Editing a nanobody against N-(5'-phosphoribosyl)anthranilate isomerase

The target, N-(5'-phosphoribosyl)anthranilate isomerase: MRIRVKICGITRLEDAMAAVQHGADAIGFILWPQSERYISPEEAGRIVKCLPPFVRAVGVYVNPDKSWVEETSATAGLDLLQFHGDESADFCSRFHLPYIKAVRVRDGLDLLQYAQHYAGARGLLLDAYTAGIPGGTGHVFDWKLIPAELPLPWILSGGLHPGNITDAIGQTHLSAIDVSSGVEVAKGIKDVNKISAFMQRVRSCEDVRSS

The starting nanobody, numbered sequentially like the target: QVQLQESGGGLVAAGGSLRLSCAASGNIFRIRTTGWYRQAPGKERELVASINKPGITEYADSVKGRFTISRDNAKNTVYLAMASLKPEDTAVYYCAADTKPREGGDPLLAKDVAYWGQGTQVTVSS

The two are predicted to dock like this:
Amino acid sequence: MRIRVKICGITRLEDAMAAVQHGADAIGFILWPQSERYISPEEAGRIVKCLPPFVRAVGVYVNPDKSWVEETSATAGLDLLQFHGDESADFCSRFHLPYIKAVRVRDGLDLLQYAQHYAGARGLLLDAYTAGIPGGTGHVFDWKLIPAELPLPWILSGGLHPGNITDAIGQTHLSAIDVSSGVEVAKGIKDVNKISAFMQRVRSCEDVRSS
Amino acid sequence: QVQLQESGGGLVAAGGSLRLSCAASGNIFRIRTTGWYRQAPGKERELVASINKPGITEYADSVKGRFTISRDNAKNTVYLAMASLKPEDTAVYYCAADTKPREGGDPLLAKDVAYWGQGTQVTVSS
């Protein structure tokens, strides 16, 4: 069974093409201007036009205005929306594109309630929480917090890199992965060697699972 | 410019029930998460329950299954239905609201509360 992989925080064409050439299923663009990995919708659109067929273009937002999502998704040519804020399910469903709802997992968080509340999402993206730090923290959360049965597809995110992805796949029944800083040389700049190593480890784990 | 008014506190026998209300007025569109804190004598204020803008609820372990938080948007009121009350639930209960944009799953923290109510006493007799 193939594990789906999104490489997120893409800011350069060469990094998008490296990700795709190494087998990424999706490319993520941060359309939240406060992010150090922010890319303008126009620049994202130039990259999207170069992607081969069947590679998903995902836009990432944090508590955006409706008009921002409408304008940037059209300009960039996005296939999928990812909402990281406290956006309501009603808000997330008001666009002509499918969406993923992100949640920062911590002890005490009720993931089953999230899955029910956001039942219209294509899945939940499970990210790490660190008190007092906004955005992605680069740290993993305790993967035992993931319920054995979650009624939505889910994507593992947060602190993943070539050195820990085998453990993540071994400890969970994940079918989708999101990685950003774990395959970078600097914020918003990917390292092709880390992308290659990450993808190779994912594909090796697939072979073991299918035997 | 948000005002929070609690009501519904009082004296109740162990095993009894109460419903607290928190009515919000003023610039209520700024509110993102509303919650209930409580403070027993000599103790720190602790979160009891919260409900965020999308309607996701969270409870302290000590009250799960006994307390229910809910919201009536038409009345701008958040409720805390308390059942199976115990003497250890005795406390001043405070309505709390924050106005900060939040990431999905982030908790209501006391340091981030922008508005507090005056508090209402709940006393559970043994």
């Amino acid at each position: 069974m193939r594990i789906r992989v999104k490489i997120c925080g893409i800011t350069r064409l060469e990094d998008a093409m490296a990700a795709v050439q190494h087998g990424a299923d999706a490319i993520g663009f941060i359309l939240w201007p406060q992010s150090e990995r922010y890319i303008s919708p126009e620049e994202a659109g130039r990259i999207v036009k170069c992607l081969p067929p069947f590679v998903r273009a995902v836009g990432v937002y944090v508590n955006p205005d409706k008009s921002w999502v409408e304008e940037t998704s059209a300009t960039a040519g996005l296939d999928l929306l990812q909402f990281h804020g406290d956006e309501s399910a009603d808000f997330c469903s008001r666009f002509h594109l499918p969406y993923i709802k992100a949640v920062r997992v911590r002890d005490g968080l009720d993931l089953l309630q999230y899955a029910q509340h956001y039942a219209g999402a294509r899945g939940l993206l499970l990210d790490a929480y660190t008190a007092g730090i906004p955005g992605g923290t680069g740290h993993v959360f305790d993967w035992k917090l993931i319920p054995a049965e979650l009624p939505l597809p889910w994507i593992l995110s947060g602190g993943l890199h070539p050195g820990n992805i085998t453990d993540a796949i071994g400890q969970t029944h994940l079918s989708a992965i999101d990685v950003s800083s774990g395959v970078e040389v600097a914020k918003g700049i990917k390292d092709v060697n880390k992308i290659s190593a990450f993808m190779q480890r994912v594909r090796s784990c697939e072979d073991v699972r299918s035997s | 410019q948000v005002q929070l008014q609690e009501s519904g506190g009082g004296l109740v026998a162990a095993g009894g029930s109460l419903r607290l209300s928190c009515a919000a007025s003023g610039n209520i569109f700024r509110i993102r998460t509303t919650g209930w804190y409580r403070q027993a004598p000599g103790k720190e204020r602790e979160l009891v329950a919260s409900i965020n803008k999308p309607g996701i609820t969270e409870y302290a372990d000590s009250v799960k299954g006994r307390f229910t938080i809910s919201r009536d948007n038409a009345k701008n009121t958040v409720y805390l239905a308390m059942a199976s009350l115990k003497p250890e639930d005795t406390a001043v209960y405070y309505c709390a609201a924050d106005t900060k944009p939040r990431e999905g799953g982030d908790p209501l923290l006391a340091k981030d509360v922008a508005y507090w109510g005056q508090g209402t006493q709940v006393t559970v007799s043994s």

Every structure and binding outcome here is computed, and none has been measured.

Step 1. E103T/P107S alters CDR3 of the starting nanobody, the first parent (the best design so far). E103 forms a salt bridge with target R104 and hydrogen-bonds to the target's G135 backbone, while P107 rests against target R106 and Y129. The pair is predicted to be severely damaging. No reliable complex emerges, perhaps because threonine and serine supply neither the charge nor the packing they replace.

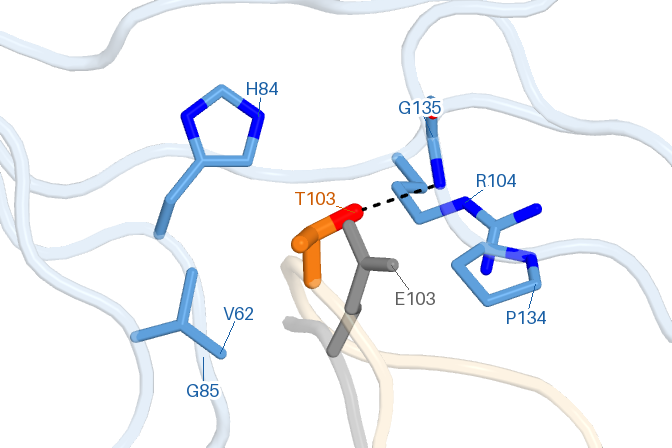
E103T near target H84, R104 and G135, with the old side chain gray, the new one orange and target residues blue. Dashes in these pictures mark polar contacts in a single prediction; some don't hold up in repeat predictions, and the text doesn't count them.

Step 2. P101L/G105W replaces a proline that grazes target N63 and a glycine whose backbone hydrogen-bonds to target R106 and Y114. The calculation strongly disfavors the variant and cannot place it with confidence. Tryptophan may be too bulky where the backbone lies so close, though the proline's loss could also matter.

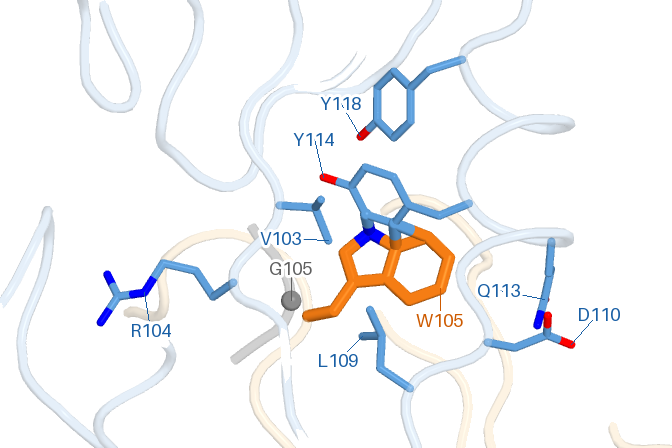
G105W among target V103, R104, Y114 and Y118.

Step 3. In I56M/R102K, the CDR2 isoleucine packs against target Q113, Y114 and H117, and the arginine uses its backbone to bond with target N63 and D86. The modelled interface improves, and this variant becomes the parent. Both new residues keep those contacts. Binder N52 gains a hydrogen bond to target Y114 as binder G105 loses its own. Flexible methionine may settle better against the helix, but the edits' contributions cannot be separated.

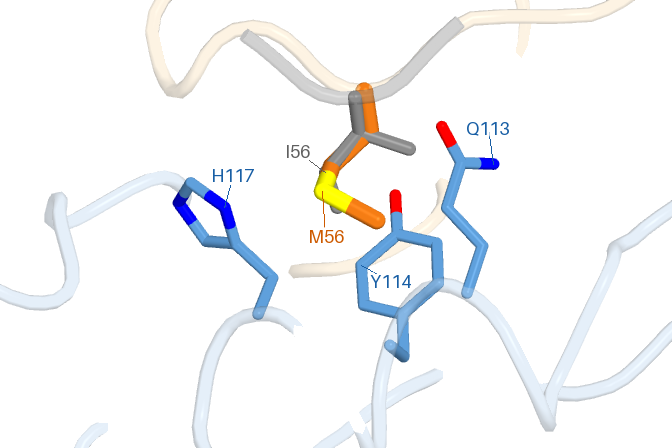
I56M against target Q113, Y114 and H117.

Step 4. R32F/G104R removes CDR1's salt bridge to target D86 and replaces a glycine bonded, backbone to backbone, with target H84, G85 and R104. By the model, the nanobody is far less likely to bind. Its position becomes uncertain. Besides the lost charge pair, a long cationic side chain beside target R104 plausibly brings crowding and repulsion.

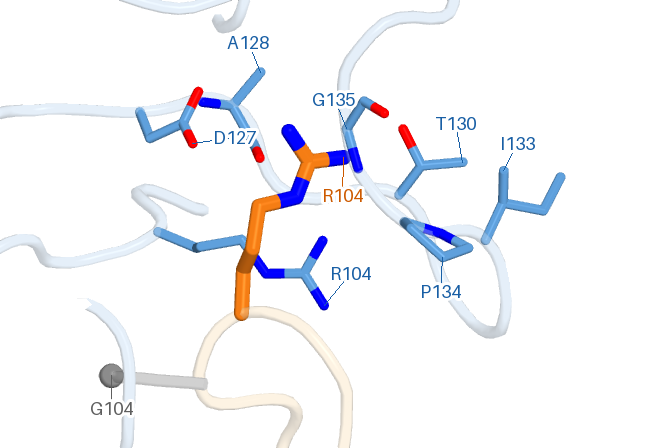
G104R near target R104, D127 and P134, with the variant laid onto the earlier design's pose.

Step 5. P54L/G55L/D106A touches both CDR2 and CDR3. P54 lies against target D86 and S88, its backbone bonded to target H117, and G55 brushes target Q113. D106 pairs with target R104 and leans on target Y129. The modelled interface deteriorates sharply, leaving no dependable pose. Leucines may distort the proline-glycine turn, and alanine cannot keep the salt bridge.

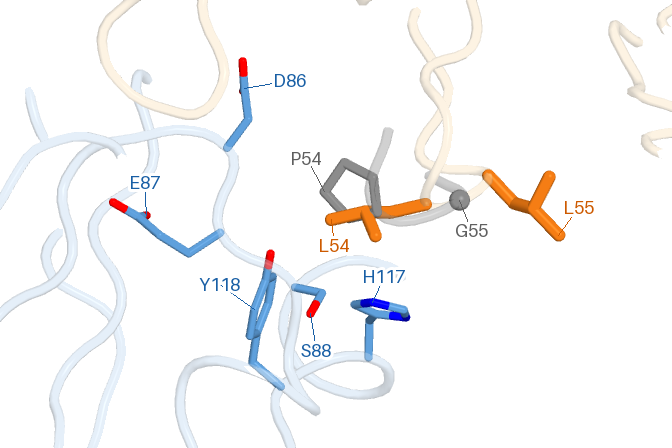
P54L and G55L near target D86, S88 and H117.

Step 6. G104Y/D106G replaces the glycine bonded to target H84, G85 and R104, and the aspartate paired with that same arginine. The combination is heavily disfavored by the calculation. Y104 packs against target W32 and V62 but keeps a backbone bond only to target R104, and G106 makes just glancing contact. Binder N52 and K102 lose their hydrogen bonds too, suggesting that the loop has shifted to accommodate the ring.

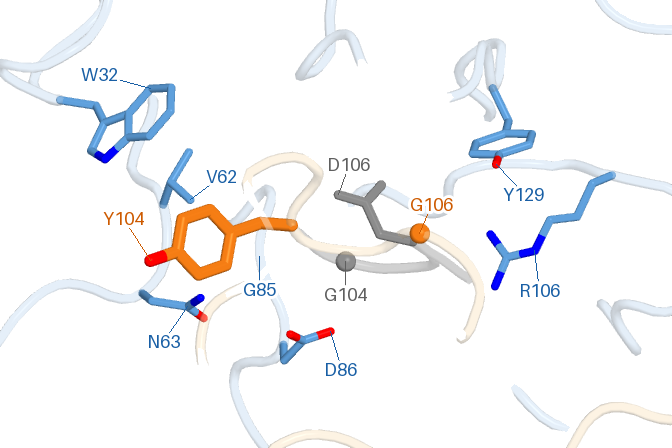
G104Y and D106G near target W32, V62 and Y129, with the old binder laid onto the new pose.

Step 7. R32K/P101Y/K102R changes the partner of target D86, the proline just touching target N63, and the lysine whose backbone bonds to both. The predicted damage is large, and no convincing complex forms. The starting design docks with R102, so suspicion falls on the shorter K32 or on tyrosine replacing a loop-stiffening proline.

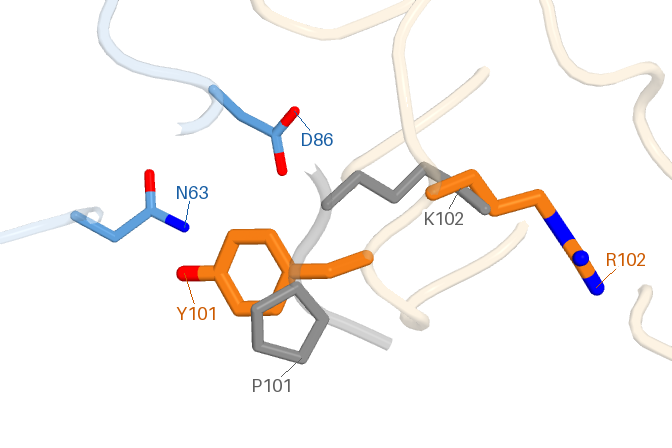
P101Y and K102R beside target N63 and D86.

Step 8. M56L/G104Y exchanges the methionine lying on target Q113, Y114 and H117, and the glycine bonded to target H84, G85 and R104. Binding becomes much less likely in the model, which finds no trustworthy pose. The tyrosine, shared with step 6, is the likelier cause.

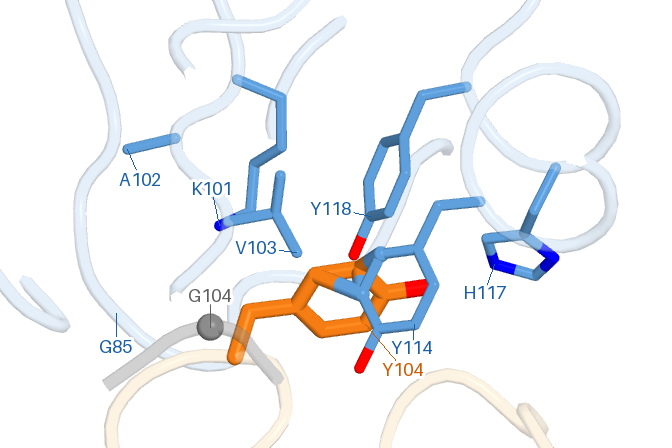
G104Y near target G85, K101, V103 and Y114.

Step 9. M56I/K102R/D106E restores the starting residues at the target's helix and at its N63 and D86, and lengthens the aspartate that contacts target R104 and Y129. The calculation disfavors this set. E106 keeps both contacts, while the bond to target Y114 passes from binder N52 back to G105. Undoing step 3 could explain the decline without any harm from glutamate.

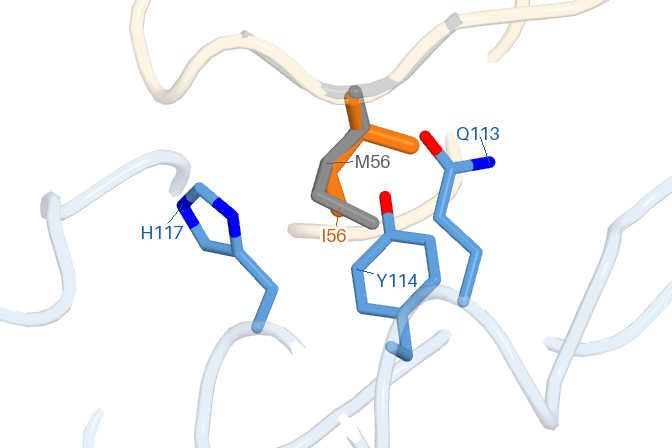
M56I against target Q113, Y114 and H117.

Step 10. M56L/G104Y/G105F changes the helix-facing methionine and both glycines, whose backbones bond to target H84, G85, R104 and R106. The modelled interface deteriorates greatly. L56 keeps the helix contacts, Y104 lies on target R104 and Y129, and F105 reaches target D86, K101, Y114 and Y118. However, position 104 loses its backbone bonds, and binder K102 loses its bond to target D86. The added packing apparently cannot replace close backbone pairing.

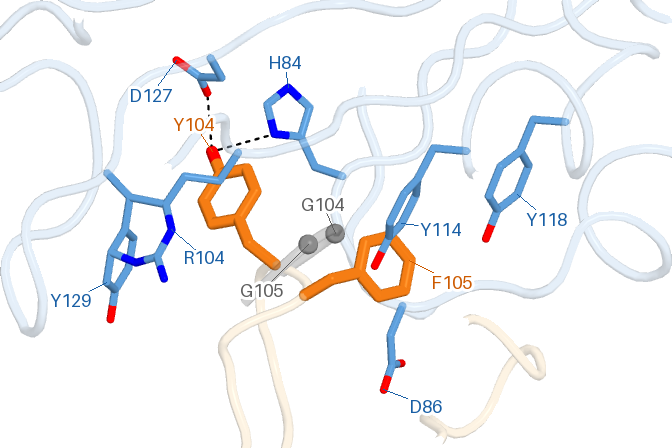
G104Y and G105F among target D86, R104, Y114 and Y129.

Step 11. N52L/G105A replaces the asparagine hydrogen-bonded to target Y114 and the glycine whose backbone bonds to target R106. These edits are predicted to be highly damaging, and docking becomes unreliable. Leucine's side chain cannot hydrogen-bond, and even a methyl group may crowd position 105.

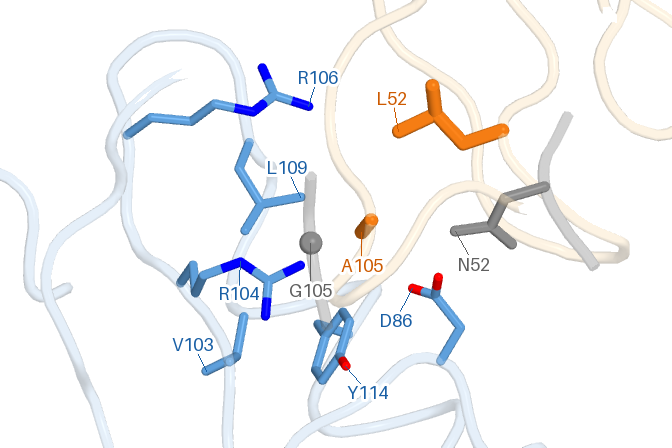
G105A and N52L near target R104, R106 and Y114.

Step 12. K53R/M56I/E103K alters a lysine resting on target D86, the methionine on the helix, and the glutamate paired with target R104. The set is predicted to be tolerated, with no clear gain, so the parent stays. R53 has no lasting contact, and I56 keeps the helix packing, though binder N52 again loses its bond. K103 packs against target W32 and R104. That a charge reversal is accepted suggests packing can substitute for this salt bridge.

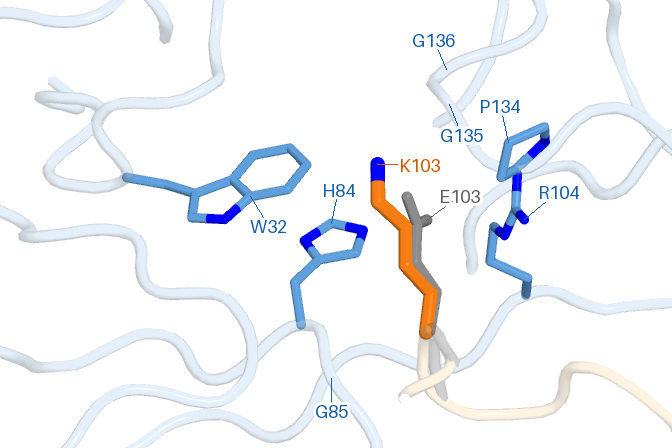
E103K near target W32, H84, R104 and G135.

Step 13. M56L/L109E/A110E changes the methionine on target Q113, Y114 and H117, a leucine skimming target Y129, and an alanine with no regular partner. The calculation favors the result, which becomes the parent. L56 extends its packing to target Y118, E109 hydrogen-bonds to target Y129, and E110 stays free. Either new contact could account for the gain. Leucine's presence here further implicates the glycine edits in steps 8 and 10.

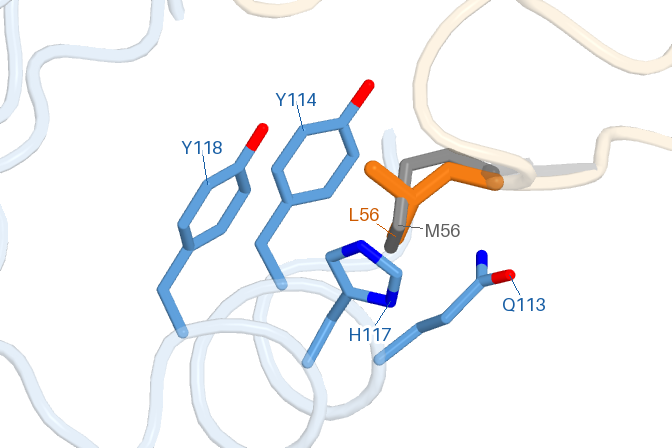
M56L against target Q113, Y114, H117 and Y118.

Step 14. E103S/G105S/P107F replaces the glutamate contacting target R104 and G135, the glycine bonded to target R106, and the proline on target R106 and Y129. By the model, this variant is far less likely to bind, with no settled placement. It resembles steps 1 and 11 in shortening 103, removing the proline and enlarging 105, any of which might unseat the loop.

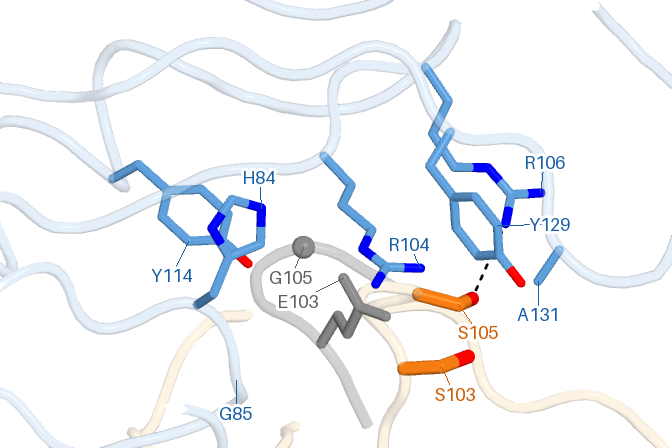
E103S and G105S near target H84, R104, R106 and Y114.

Step 15. L56I/D106A edits the leucine spanning target Q113, Y114, H117 and Y118, and the aspartate contacting target R104 and Y129. A large deterioration of the modelled interface follows. I56 no longer reaches target Y118, binder N52 loses its bond, and A106 only brushes target R106 and Y129. Since isoleucine is tolerated in step 12, the missing salt bridge probably costs more.

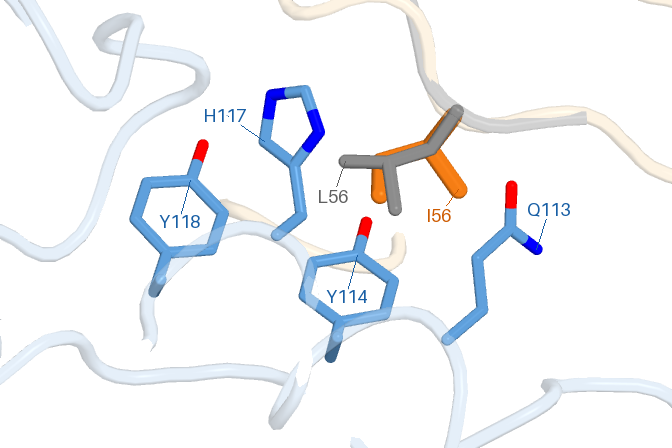
L56I beside target Q113, Y114, H117 and Y118.

Step 16. N52R/E109Q replaces the hydrogen-bond partners of target Y114 and Y129. The pair is strongly disfavored by the calculation. Both bonds survive, although binder K53, P54 and K102 stop packing against target D86. The contacts do not readily explain so large a loss; added positive charge near the target's arginines is one possibility.

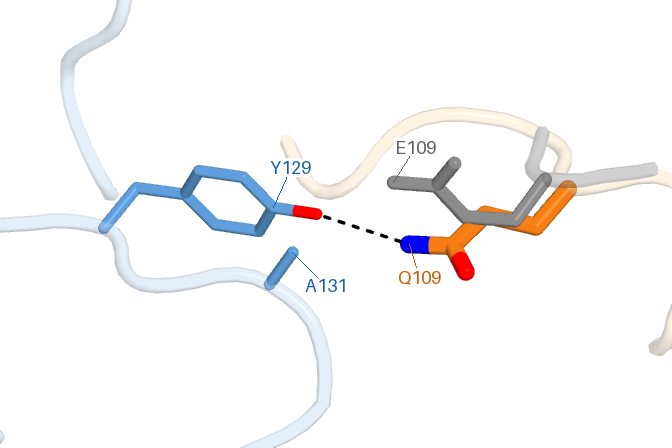
E109Q beside target Y129 and A131.

Step 17. P101D/E103F changes the proline at the edge of target N63 and the glutamate bonded to target R104 and G135. The pair is predicted to be advantageous and is carried forward. F103 packs among target W32, V62, H84, R104 and G135. D101 rests on target N63, close to the like charge of target D86, which loses its salt bridge to binder R32. The ring's broad packing may outweigh the lost charge pairs, though neither edit is tested alone.

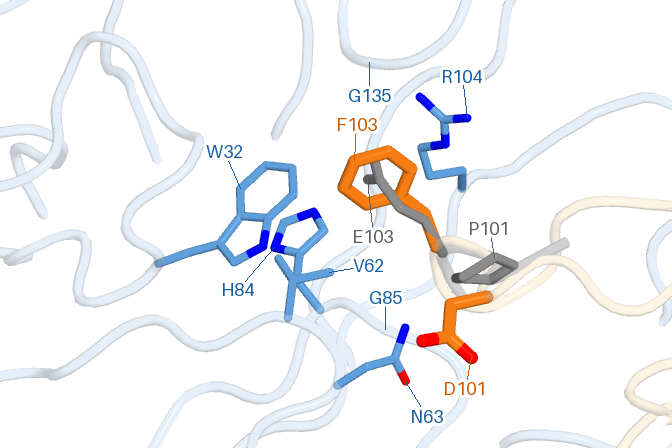
E103F and P101D among target W32, V62, N63, H84 and R104.

Step 18. E58Y/F103V removes the CDR2 salt bridge to target R106 and the ring lodged among target W32, V62, H84, R104 and G135. The model finds binding far less likely and yields no credible pose. Valine is probably too short to fill the site, and tyrosine lacks the charge to pair with arginine.

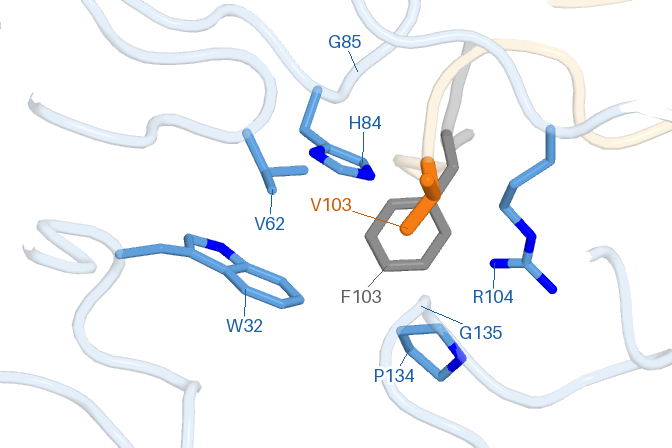
F103V near target W32, V62, H84 and R104.

The best design comes from step 17 and carries I56L/P101D/R102K/E103F/L109E/A110E relative to the start. The calculation favors it over the start by a wide margin, and its predicted interface is confident.

Final sequence: QVQLQESGGGLVAAGGSLRLSCAASGNIFRIRTTGWYRQAPGKERELVASINKPGLTEYADSVKGRFTISRDNAKNTVYLAMASLKPEDTAVYYCAADTKDKFGGDPLEEKDVAYWGQGTQVTVSS

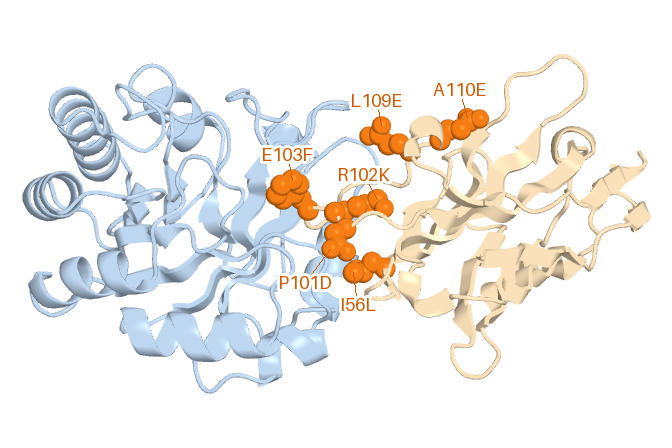
The final complex, with the target pale blue, the binder pale orange and side chains that differ from the start as orange spheres.

The predictions favor a CDR3 whose backbone lies directly against the target. Binder position 102, as lysine or arginine, bonds through its backbone to target N63 and D86, and glycines 104 and 105 do so with target H84, G85, R104 and R106. Position 103 suits a large side chain, with phenylalanine beside target W32 and V62 in the best design. Acidic residues at binder 106 and 58 meet target R104 and R106, while binder P107 and E109 engage target Y129. In CDR2, a hydrophobic residue at 56, leucine in the best design, covers target Q113, Y114, H117 and Y118, supported by hydrogen bonds from binder N52, P54 and T57.

The calculations disfavor every variant that enlarges glycine 104 or 105, puts a small residue at 103, removes the charge at 106 or 58, or replaces N52, P54 or P107. Because these edits always come with others, the recurring patterns are safer guides than any single substitution.